Binder mutations against mannosylfructose-phosphate synthase

The target is mannosylfructose-phosphate synthase from Pseudomonadota: MAEAAFAIPGDLKATTGGYAYDRRVIELLPAFGVPVSVLSLPGSFPNPDANDLDETRRILETRHADSVLLVDGLAYGAFPDTILGKIPGRVIGLVHHPLFLETGLPHARKVELKASEERALQRANHIIVTSRATKRILTENMAIAPDKITIAEPGTDPAQRATGTGAPLQILAVGAVMPRKGYDVLVEALAPLDAIDWRLTIAGALDRHPRAVEAVQSAIAKHGLEDRVTLAGKVVPATLERFYDCADLFVSASLFEGYGMVLAEAMARGLPIVLAAGGAAADTAGEAAALHVEAGNVGQLTSALQRALTDKKLRDRLADAAWEAGRTLPTWHETARRIAAVILGLRP

The starting minibinder: DFFSREELEVFLLEAEFFLSNVFSEGRAEDLFRRFRDFMRNAFDNNRDGRFSRDDQREFRRQYSSGEIDILDLFYMVFGGDEEFRDFFSLLR

Structure prediction before any mutation:
């Protein structure tokens, strides 16, 4: 049996995608013969002070040296040489997102973090990334050898195929109300479609960005759509599952998305999709499962929504394609298996 | 010249990453090329003297501190293009 130590900064219970990934890894690795102990690092990463770095050093130096150390990249990319050079045993960096691409950091800090992350990743025995795009950045822009990198994309749990209601047509969007989610654009795009009997439910936290919530509420009020648009807020999993099951159409009006875990969950349930974001999210849905529009383009979004809402044959084709593509998405079991294989391959 | 090589590299990588996650591959490549060329002409080369040295120093200070960010720069570059003005304005 190969024990792993998983070092994670901050609050593991937080509702971000990176922490959600880490929690599933911790849960599933023991089934592959890799028991996991969690090492809690200071929450200040990637901006630790000297005391935080001293605490981090003590935590890492006192672990069992026979364990393979897995470090969340939010911390690992910020480790100075004084920590990197003193880590006992084998180290894996887990990179959800290149650290220098974090939003909200001053440019001078991003420059420092890119250099720091390059040094840390060069020192790692192996690297796990959660997307092909991240692997490309590491290999092409940070000179990391490709054979040092394993891709372990987020998993998608198997789900029952959504049944829908059909009348009124239920449109579902999922995610916290933030400017990047484009919910005000979505409301604007639906407004001219008043002859179609649709309802929109937006399921996600309302307390992250008050100005974005106000913008959505203003768009609803401007068009008199209070009876057609529901801001459901953060809902418990059972309620979210009911929203998915009752949905006739899934919409992501986001201005940009990473992997799009919510999109993958819609596909796992066979929902037809209208999708605005490009990049990795567009790759996840593919051409067959979604109508693709340019992000922020209200007119294109209106046209795609009109097509999806009025053409049942098109909706059925998109739904069938989403269902089939959803069966090919990585499972969390497969994700955990790949991570376990890397750990077992590095054991002393 | 006004940005260090390291600053410019990170700056352009950030822009390329953002555009590739928002737009289709062909569109993202075109927008990135236009953005890169604008930044090189305005700041690295300064071929037409468009920015005084005082303007460049203040701009660099604001950007380095995070007072303005990559989205402000996208708006500067693409804000005159009617197709993209509203999009990049929404992100700010």
């Amino acid at each position: 049996m190969a024990e792993a130590a998983f070092a994670i900064p901050g609050d593991l219970k937080a509702t971000t995608g990176g922490y959600a990934y880490d929690r599933r890894v911790i849960e599933l690795l023991p089934a592959f013969g890799v028991p996991v102990s969690v090492l809690s690092l200071p929450g200040s990463f990637p901006n630790p002070d000297a005391n935080d770095l001293d605490e981090t050093r003590r935590i890492l130096e006192t672990r069992h040296a026979d364990s393979v150390l897995l470090v969340d990249g939010l911390a690992y990319g910020a480790f100075p040489d004084t920590i990197l050079g003193k880590i006992p045993g084998r180290v894996i960096g887990l990179v959800h997102h290149p650290l220098f691409l974090e939003t909200g950091l001053p440019h001078a800090r991003k420059v420092e973090l890119k250099a720091s992350e390059e040094r840390a990743l060069q020192r790692a025995n192996h690297i796990i990334v959660t997307s092909r795009a991240t692997k490309r950045i590491l290999t092409e822009n940070m000179a990391i050898a490709p054979d040092k990198i394993t891709i372990a994309e987020p998993g998608t749990d198997p789900a029952q195929r959504a049944t829908g209601t059909g009348a009124p047509l239920q449109i579902l969007a999922v995610g916290a109300v933030m400017p990047r989610k484009g919910y005000d654009v979505l409301v604007e795009a639906l407004a001219p479609l008043d002859a179609i009997d649709w309802r929109l439910t937006i399921a996600g936290a309302l307390d992250r960005h008050p100005r974005a919530v106000e913008a959505v509420q203003s768009a609803i009020a401007k068009h008199g759509l209070e009876d057609r648009v529901t801001l459901a807020g953060k809902v418990v999993p059972a309620t979210l599952e009911r929203f998915y099951d009752c949905a006739d159409l899934f919409v992501s009006a986001s201005l940009f998305e990473g992997y799009g875990m919510v999109l993958a969950e819609a596909m796992a349930r066979g929902l037809p999709i209208v999708l605005a974001a490009g990049g990795a999210a567009a790759d996840t849905a593919g051409e067959a499962a979604a109508l693709h529009v340019e992000a922020g383009n209200v007119g294109q979004l209106t046209s795609a929504l009109q097509r999806a809402l009025t053409d049942k044959k098109l909706r059925d084709r998109l739904a069938d394609a989403a269902w089939e593509a959803g069966r090919t998405l990585p499972t969390w079991h497969e994700t955990a298996r790949r991570i376990a294989a890397v750990i077992l391959g590095l054991r002393p | 010249d006004f940005f260090s090589r390291e600053e410019l590299e990170v700056f352009l990588l950030e822009a390329e990453f953002f555009l590739s996650n928002v737009f289709s591959e062909g569109r993202a490549e075109d927008l990135f090329r236009r953005f890169r060329d604008f930044m090189r002409n305005a700041f690295d080369n300064n071929r037409d003297g468009r920015f005084s040295r005082d303007d460049q120093r203040e701009f660099r200070r604001q950007y380095s501190s995070g007072e303005i960010d990559i989205l402000d720069l996208f708006y500067m570059v693409f804000g005159g293009d009617e197709e993209f003005r509203d999009f990049f304005s929404l992100l700010r």

Every structure and binding change described here is a computational prediction, not an experimental observation.

1. The starting binder is the first template. This variant puts leucine in place of both Val10 and Ser20, and arginine in place of Phe23. In helix 1, Val10 nestles among the target's His107, Lys110, Val111 and Lys114, and Ser20 shares a backbone hydrogen bond with target Gly279. Loop residue Phe23 grazes target Gly278 and Gly279. Is predicted binding stronger or weaker? Weaker, so the template stays. The variant cannot be placed reliably on the target, and no single mutation can be blamed.

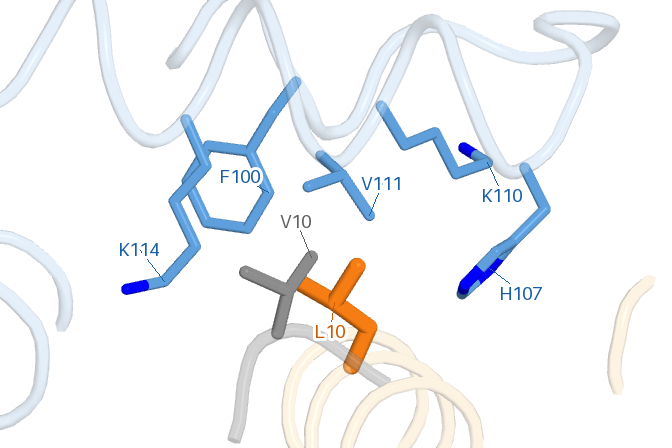
Leucine (orange) in place of Val10 (gray), with the target's Phe100, His107, Lys110, Val111 and Lys114 in blue. Only one of the repeated predictions is pictured each time, with dashes for its possible hydrogen bonds; the text follows the consensus of the predictions, so the two can differ.

2. What does glutamine in place of Glu6, a helix 1 residue brushing the target's Val111, do to modelled binding? Nothing notable, and the template is kept. Glutamine makes the same light contact, suggesting that charge matters little here.

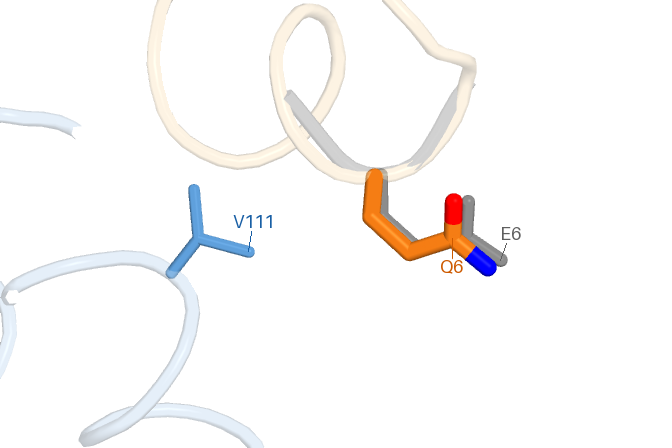
Glutamine in place of Glu6, beside the target's Val111.

3. Phe11, in helix 1, only just reaches the target's His107. Does leucine in place of Phe11 favour binding or disfavour it? The prediction favours it greatly, and this variant becomes the template. Leucine touches target His107 just as lightly, so the contacts do not explain the gain. The smaller side chain may help the helix settle against the rest of the binder.

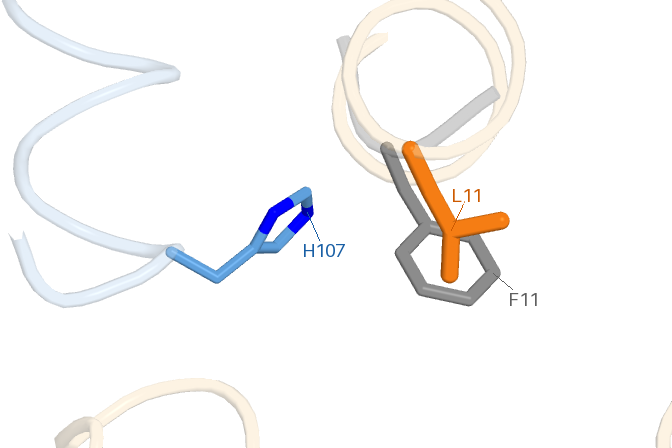
Leucine in place of Phe11, beside the target's His107.

4. Take glutamine in place of Asn21 and arginine in place of Leu90. Asn21, in helix 1, makes a backbone hydrogen bond with target Gly278, while Leu90, in helix 5, skims target Gly296. Which bin fits: stronger binder, weaker binder or no change? No change is predicted, and the template stands. Gln21 keeps the backbone bond, and Arg90 forms a salt bridge with target Asp184. A surface ion pair may gain little over leaving both charges in water.

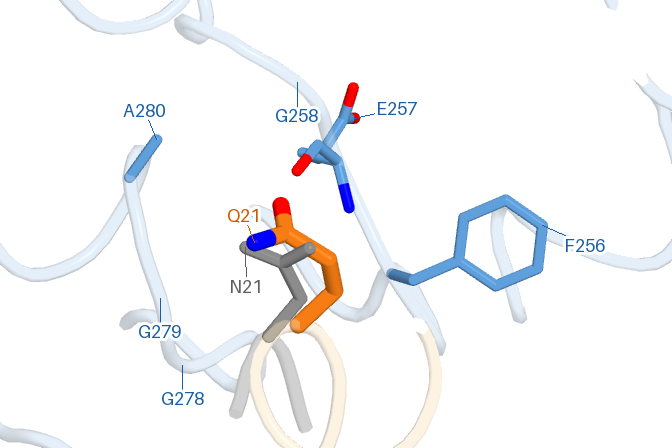
Glutamine in place of Asn21, with target residues including Phe256 and Gly278.

5. This variant has aspartate in place of Ser65, glutamate in place of Tyr75 and arginine in place of Leu90. Ser65, in helix 3, grazes target Pro106; Tyr75, in helix 4, has no lasting target contact; and Leu90 skims target Gly296. How would you characterise the effect? Favourable: computed binding improves, and all three mutations enter the template. Asp65 still grazes target Pro106, Glu75 stays off the interface, and Arg90 brushes target Pro179 and Val185. Binder Ser24 gains a hydrogen bond to target Glu294, while binder Asn21 loses its bond to target Gly278 and binder Phe87 lifts off target Gly296. These mixed shifts single out no mutation as the cause.

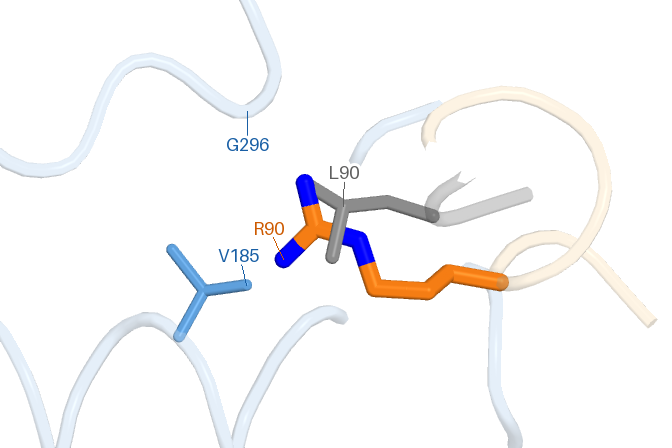
Arginine in place of Leu90, with the target's Val185 and Gly296.

6. Consider isoleucine in place of Leu13 and glutamate in place of Asp55. Leu13, in helix 1, rests against the target's Phe100, Lys114 and Asn141; Asp55, in helix 3, has no regular target partner. Is this variant predicted to bind more strongly? Yes, it appears so, and it becomes the template. Ile13 keeps the same neighbours and Glu55 gains none. Isoleucine's branching may fit this patch better, though an indirect effect of Glu55 is also possible.

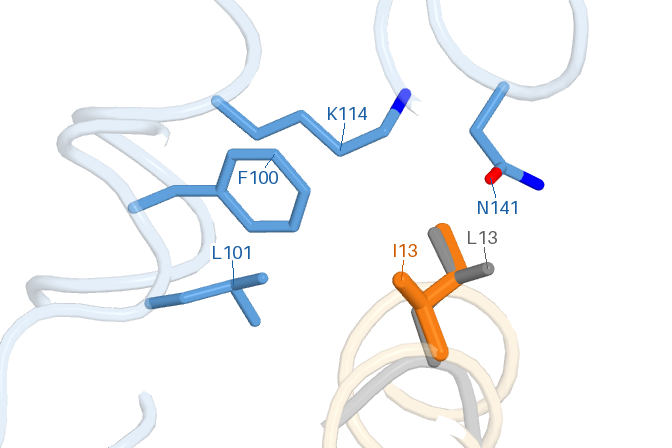
Isoleucine in place of Leu13, among the target's Phe100, Leu101, Lys114 and Asn141.

7. Now put leucine in place of Glu6, valine in place of Phe17 and alanine in place of Gly66. Phe17, in helix 1, lies against the target's His97, Leu101 and Ile137. Binder Glu6 and loop residue Gly66 lightly touch target Val111 and Pro106, respectively. Which word suits the expected binding, stronger or weaker? Much weaker, so the template is unchanged. Leu6 still brushes target Val111 and Ala66 presses on target Pro106, but Val17 falls short of target His97. Binder Phe18 leaves target Phe256, and binder Ser64 loses its backbone hydrogen bond to target Ala108. Valine probably leaves a gap where the aromatic ring sat, although its effect is not isolated.

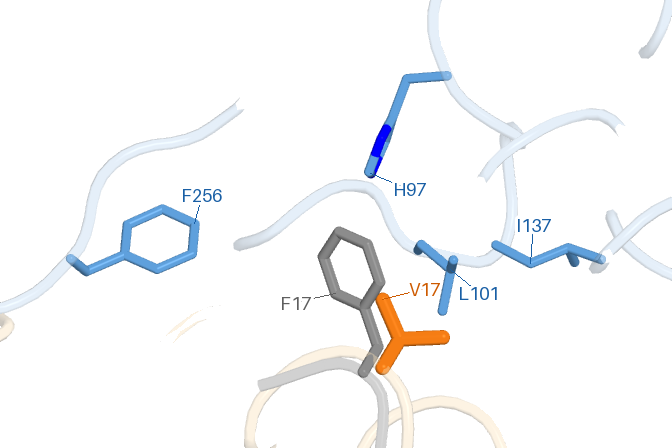
Valine in place of Phe17, with the target's His97, Leu101, Ile137 and Phe256.

8. Valine in place of Phe17 and alanine in place of Gly66 now accompany glycine in place of Ser24, a loop residue with no persistent target contact in this template. Phe17 and Gly66 start with the contacts just described. What does this combination do to predicted binding? It weakens it sharply, and the variant is dropped. Gly24 grazes target Gly278 and Gly279, Val17 again misses target His97, and Ala66 again presses on target Pro106. Backbone bonds from binder Ser20 to target Gly279 and binder Ser64 to target Ala108 disappear. The shared mutations are the likely cause, through loss of the ring, a less flexible loop, or both.

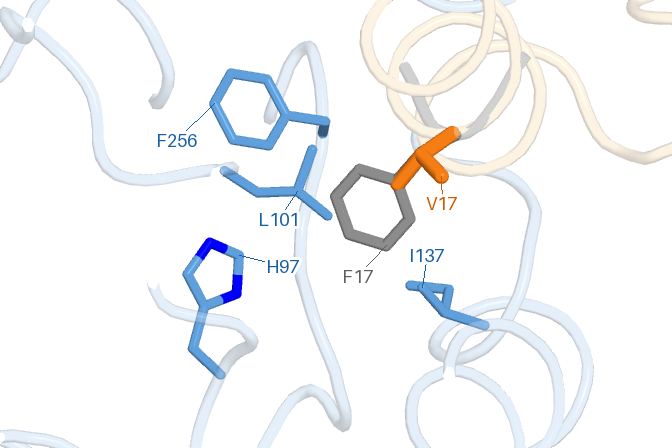
Valine in place of Phe17, near the target's His97, Leu101, Ile137 and Phe256.

9. In the current template, Asn21 leans on the target's Phe256. On its own, does glutamine in place of Asn21 favour modelled binding or disfavour it? Neither, it seems, so asparagine stays. Gln21 leans on the same ring, which binder Phe18 leaves. Binder Phe87 gains contact with target Leu255, and binder Arg90 meets target Pro179 and forms a backbone hydrogen bond with target Arg180. The two amides appear interchangeable here.

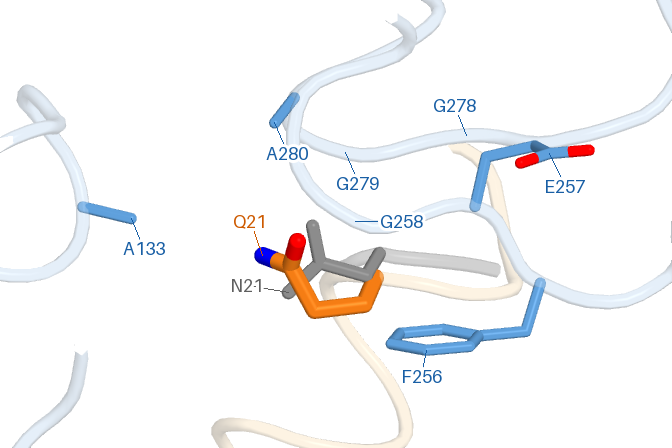
Glutamine in place of Asn21, with target residues including Phe256, Glu257 and Gly278.

10. This variant carries arginine in place of Glu14, alanine in place of Ser20 and histidine in place of Phe23. Glu14, in helix 1, sits against target Leu101 and Lys110, forming a salt bridge with the lysine. Binder Ser20 bonds to the backbone of target Gly279, and binder Phe23 skims target Gly278, Gly279 and Glu294. Would you sort it under stronger binder, weaker binder or no change? A far weaker binder, by prediction, and it is discarded. No dependable bound arrangement emerges. Arginine would plausibly turn attraction to target Lys110 into repulsion, but positions 20 and 23 also change in variant 1, which is likewise hard to place.

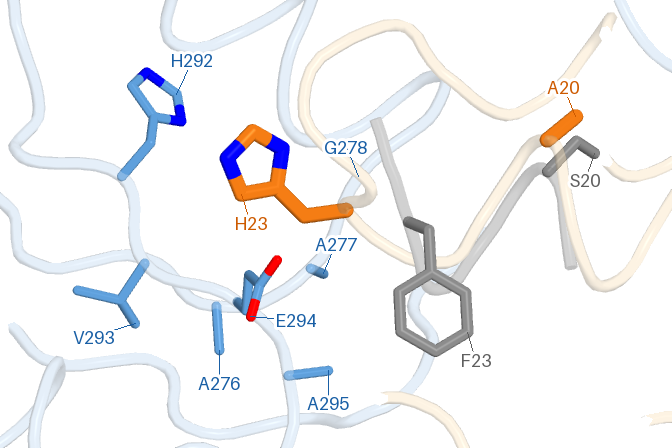
Histidine in place of Phe23 and alanine in place of Ser20, with target residues including Gly278 and Glu294.

11. Ser64, in helix 3, hydrogen-bonds backbone to backbone with the target's His107 and Ala108. How would you characterise the effect of tyrosine in place of Ser64? Unfavourable: computed binding suffers, and serine stays. Tyr64 preserves the bonds and adds packing against target Ala108, so lost contacts are not the explanation. The ring may be awkward to accommodate where the backbones approach so closely.

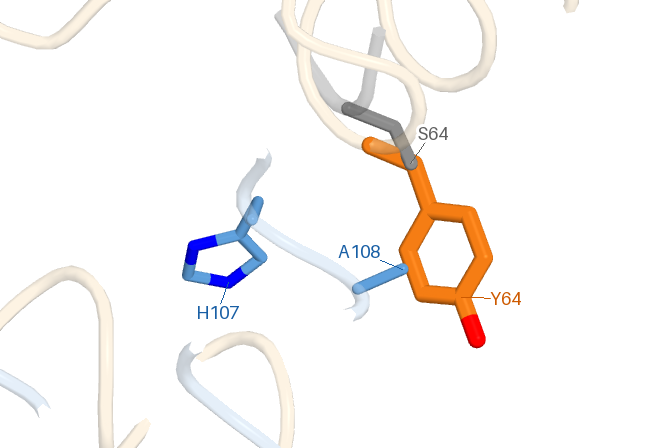
Tyrosine in place of Ser64, with the target's His107 and Ala108.

12. Take asparagine in place of Ile13, tyrosine in place of Val22 and isoleucine in place of Leu91. Ile13 contacts target Phe100, Lys114 and Asn141. Val22, ending binder helix 1, rests on target Leu255 and Phe256 and bonds to the backbone of target Gly278. Leu91, in binder helix 5, meets target Arg180 and Leu255. Is stronger binding predicted? No, it appears much weaker, and the template holds. Asn13 loses target Lys114, Tyr22 loses the backbone bond, and Ile91 loses target Arg180. Binder Phe18 and Ser20 also part from target Phe256 and Gly279, respectively. Polarity at position 13 or bulk at 22 could be responsible, but the effects cannot be separated.

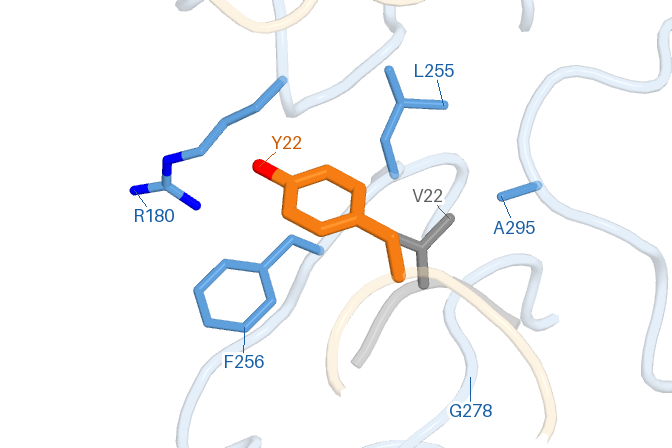
Tyrosine in place of Val22, with target residues including Leu255, Phe256 and Gly278.

13. Glutamine in place of Asn21 now joins glutamate in place of Arg40. Asn21 leans on target Phe256, while Arg40, in helix 2, makes no sustained target contact. Is modelled binding stronger or weaker? Neither; it is about equal, and neither mutation is kept. Gln21 holds on to target Phe256 as binder Phe18 lets go, and binder Phe87 reaches target Leu255. Glu40 remains off the interface, which probably explains why the charge reversal is tolerated.

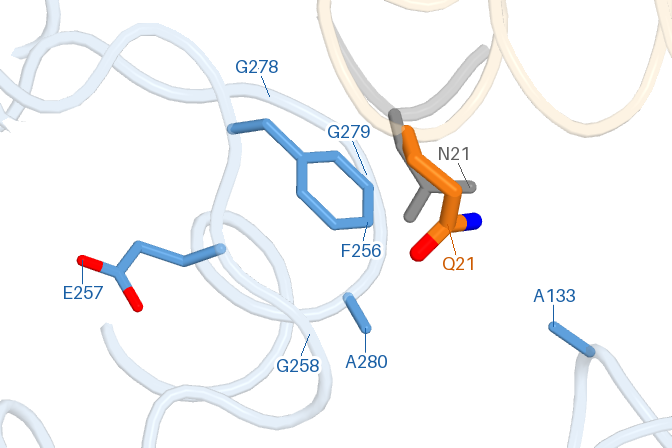
Glutamine in place of Asn21, near target residues including Ala133, Phe256 and Gly278.

14. Glu7, in helix 1, lies against the target's His107 and makes a backbone hydrogen bond to it. What does phenylalanine in place of Glu7 do to binding? Predicted binding holds steady, so glutamate stays. Phe7 keeps both interactions, which seem to depend little on the side chain. Binder Arg92 gains a backbone hydrogen bond to target His209, while binder Tyr63 loses its hydrogen bond to target His107.

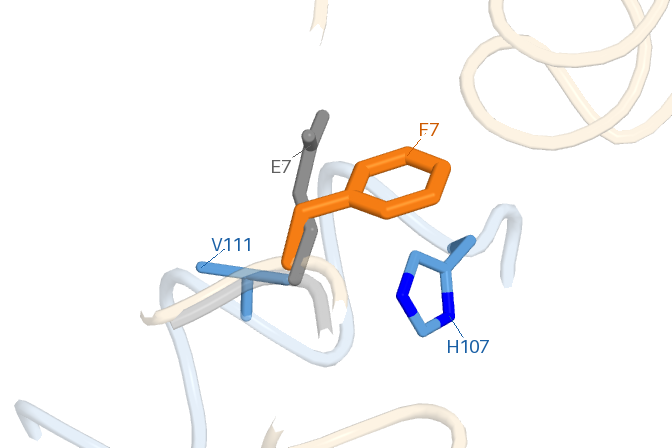
Phenylalanine in place of Glu7, with the target's His107 and Val111.

The best design overall is variant 6, carrying Leu11, Ile13, Glu55, Asp65, Glu75 and Arg90. Its interface is modelled with confidence, and it is predicted to bind far better than the starting binder.

Its sequence: DFFSREELEVLLIEAEFFLSNVFSEGRAEDLFRRFRDFMRNAFDNNRDGRFSRDEQREFRRQYSDGEIDILDLFEMVFGGDEEFRDFFSRLR

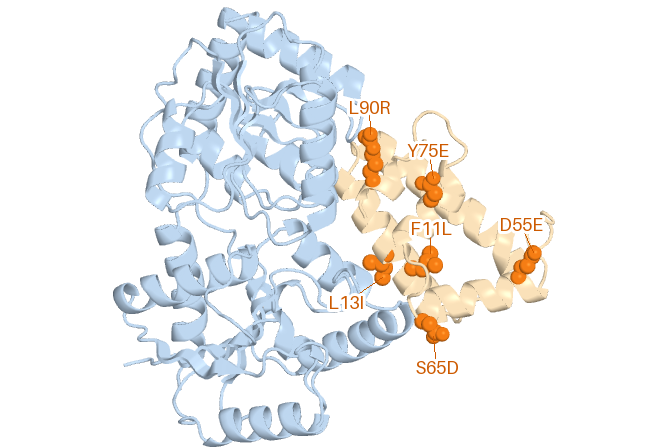
The final complex, with the target pale blue, the binder pale orange and side chains that differ from the start as orange spheres.

For this target, the predictions favour an interface carried mainly by binder helix 1. It sets hydrophobic Val10 and Ile13 against the target's Phe100, Val111 and Lys114 region, acidic Glu14 beside target Lys110, and aromatic Phe17 across target His97, Leu101 and Ile137. At the helix's end, compact Val22 covers target Leu255 and Phe256, while the binder backbone bonds to target Gly278 and Gly279. Binder Tyr63 and a small residue at 64 hold target His107 and Ala108, binder Arg27 pairs with target Glu294, and binder Phe87 and Leu91 add hydrophobic support.

The clearest predicted preferences are leucine over phenylalanine at binder position 11 and serine over tyrosine at 64, while positions 6, 7, 21 and 40 tolerate the replacements tried. Less certainly, because these mutations come in groups, the predictions favour avoiding a polar residue at 13, a positive charge at 14, a small side chain at 17, a bulky one at 22 and the loss of glycine at 66.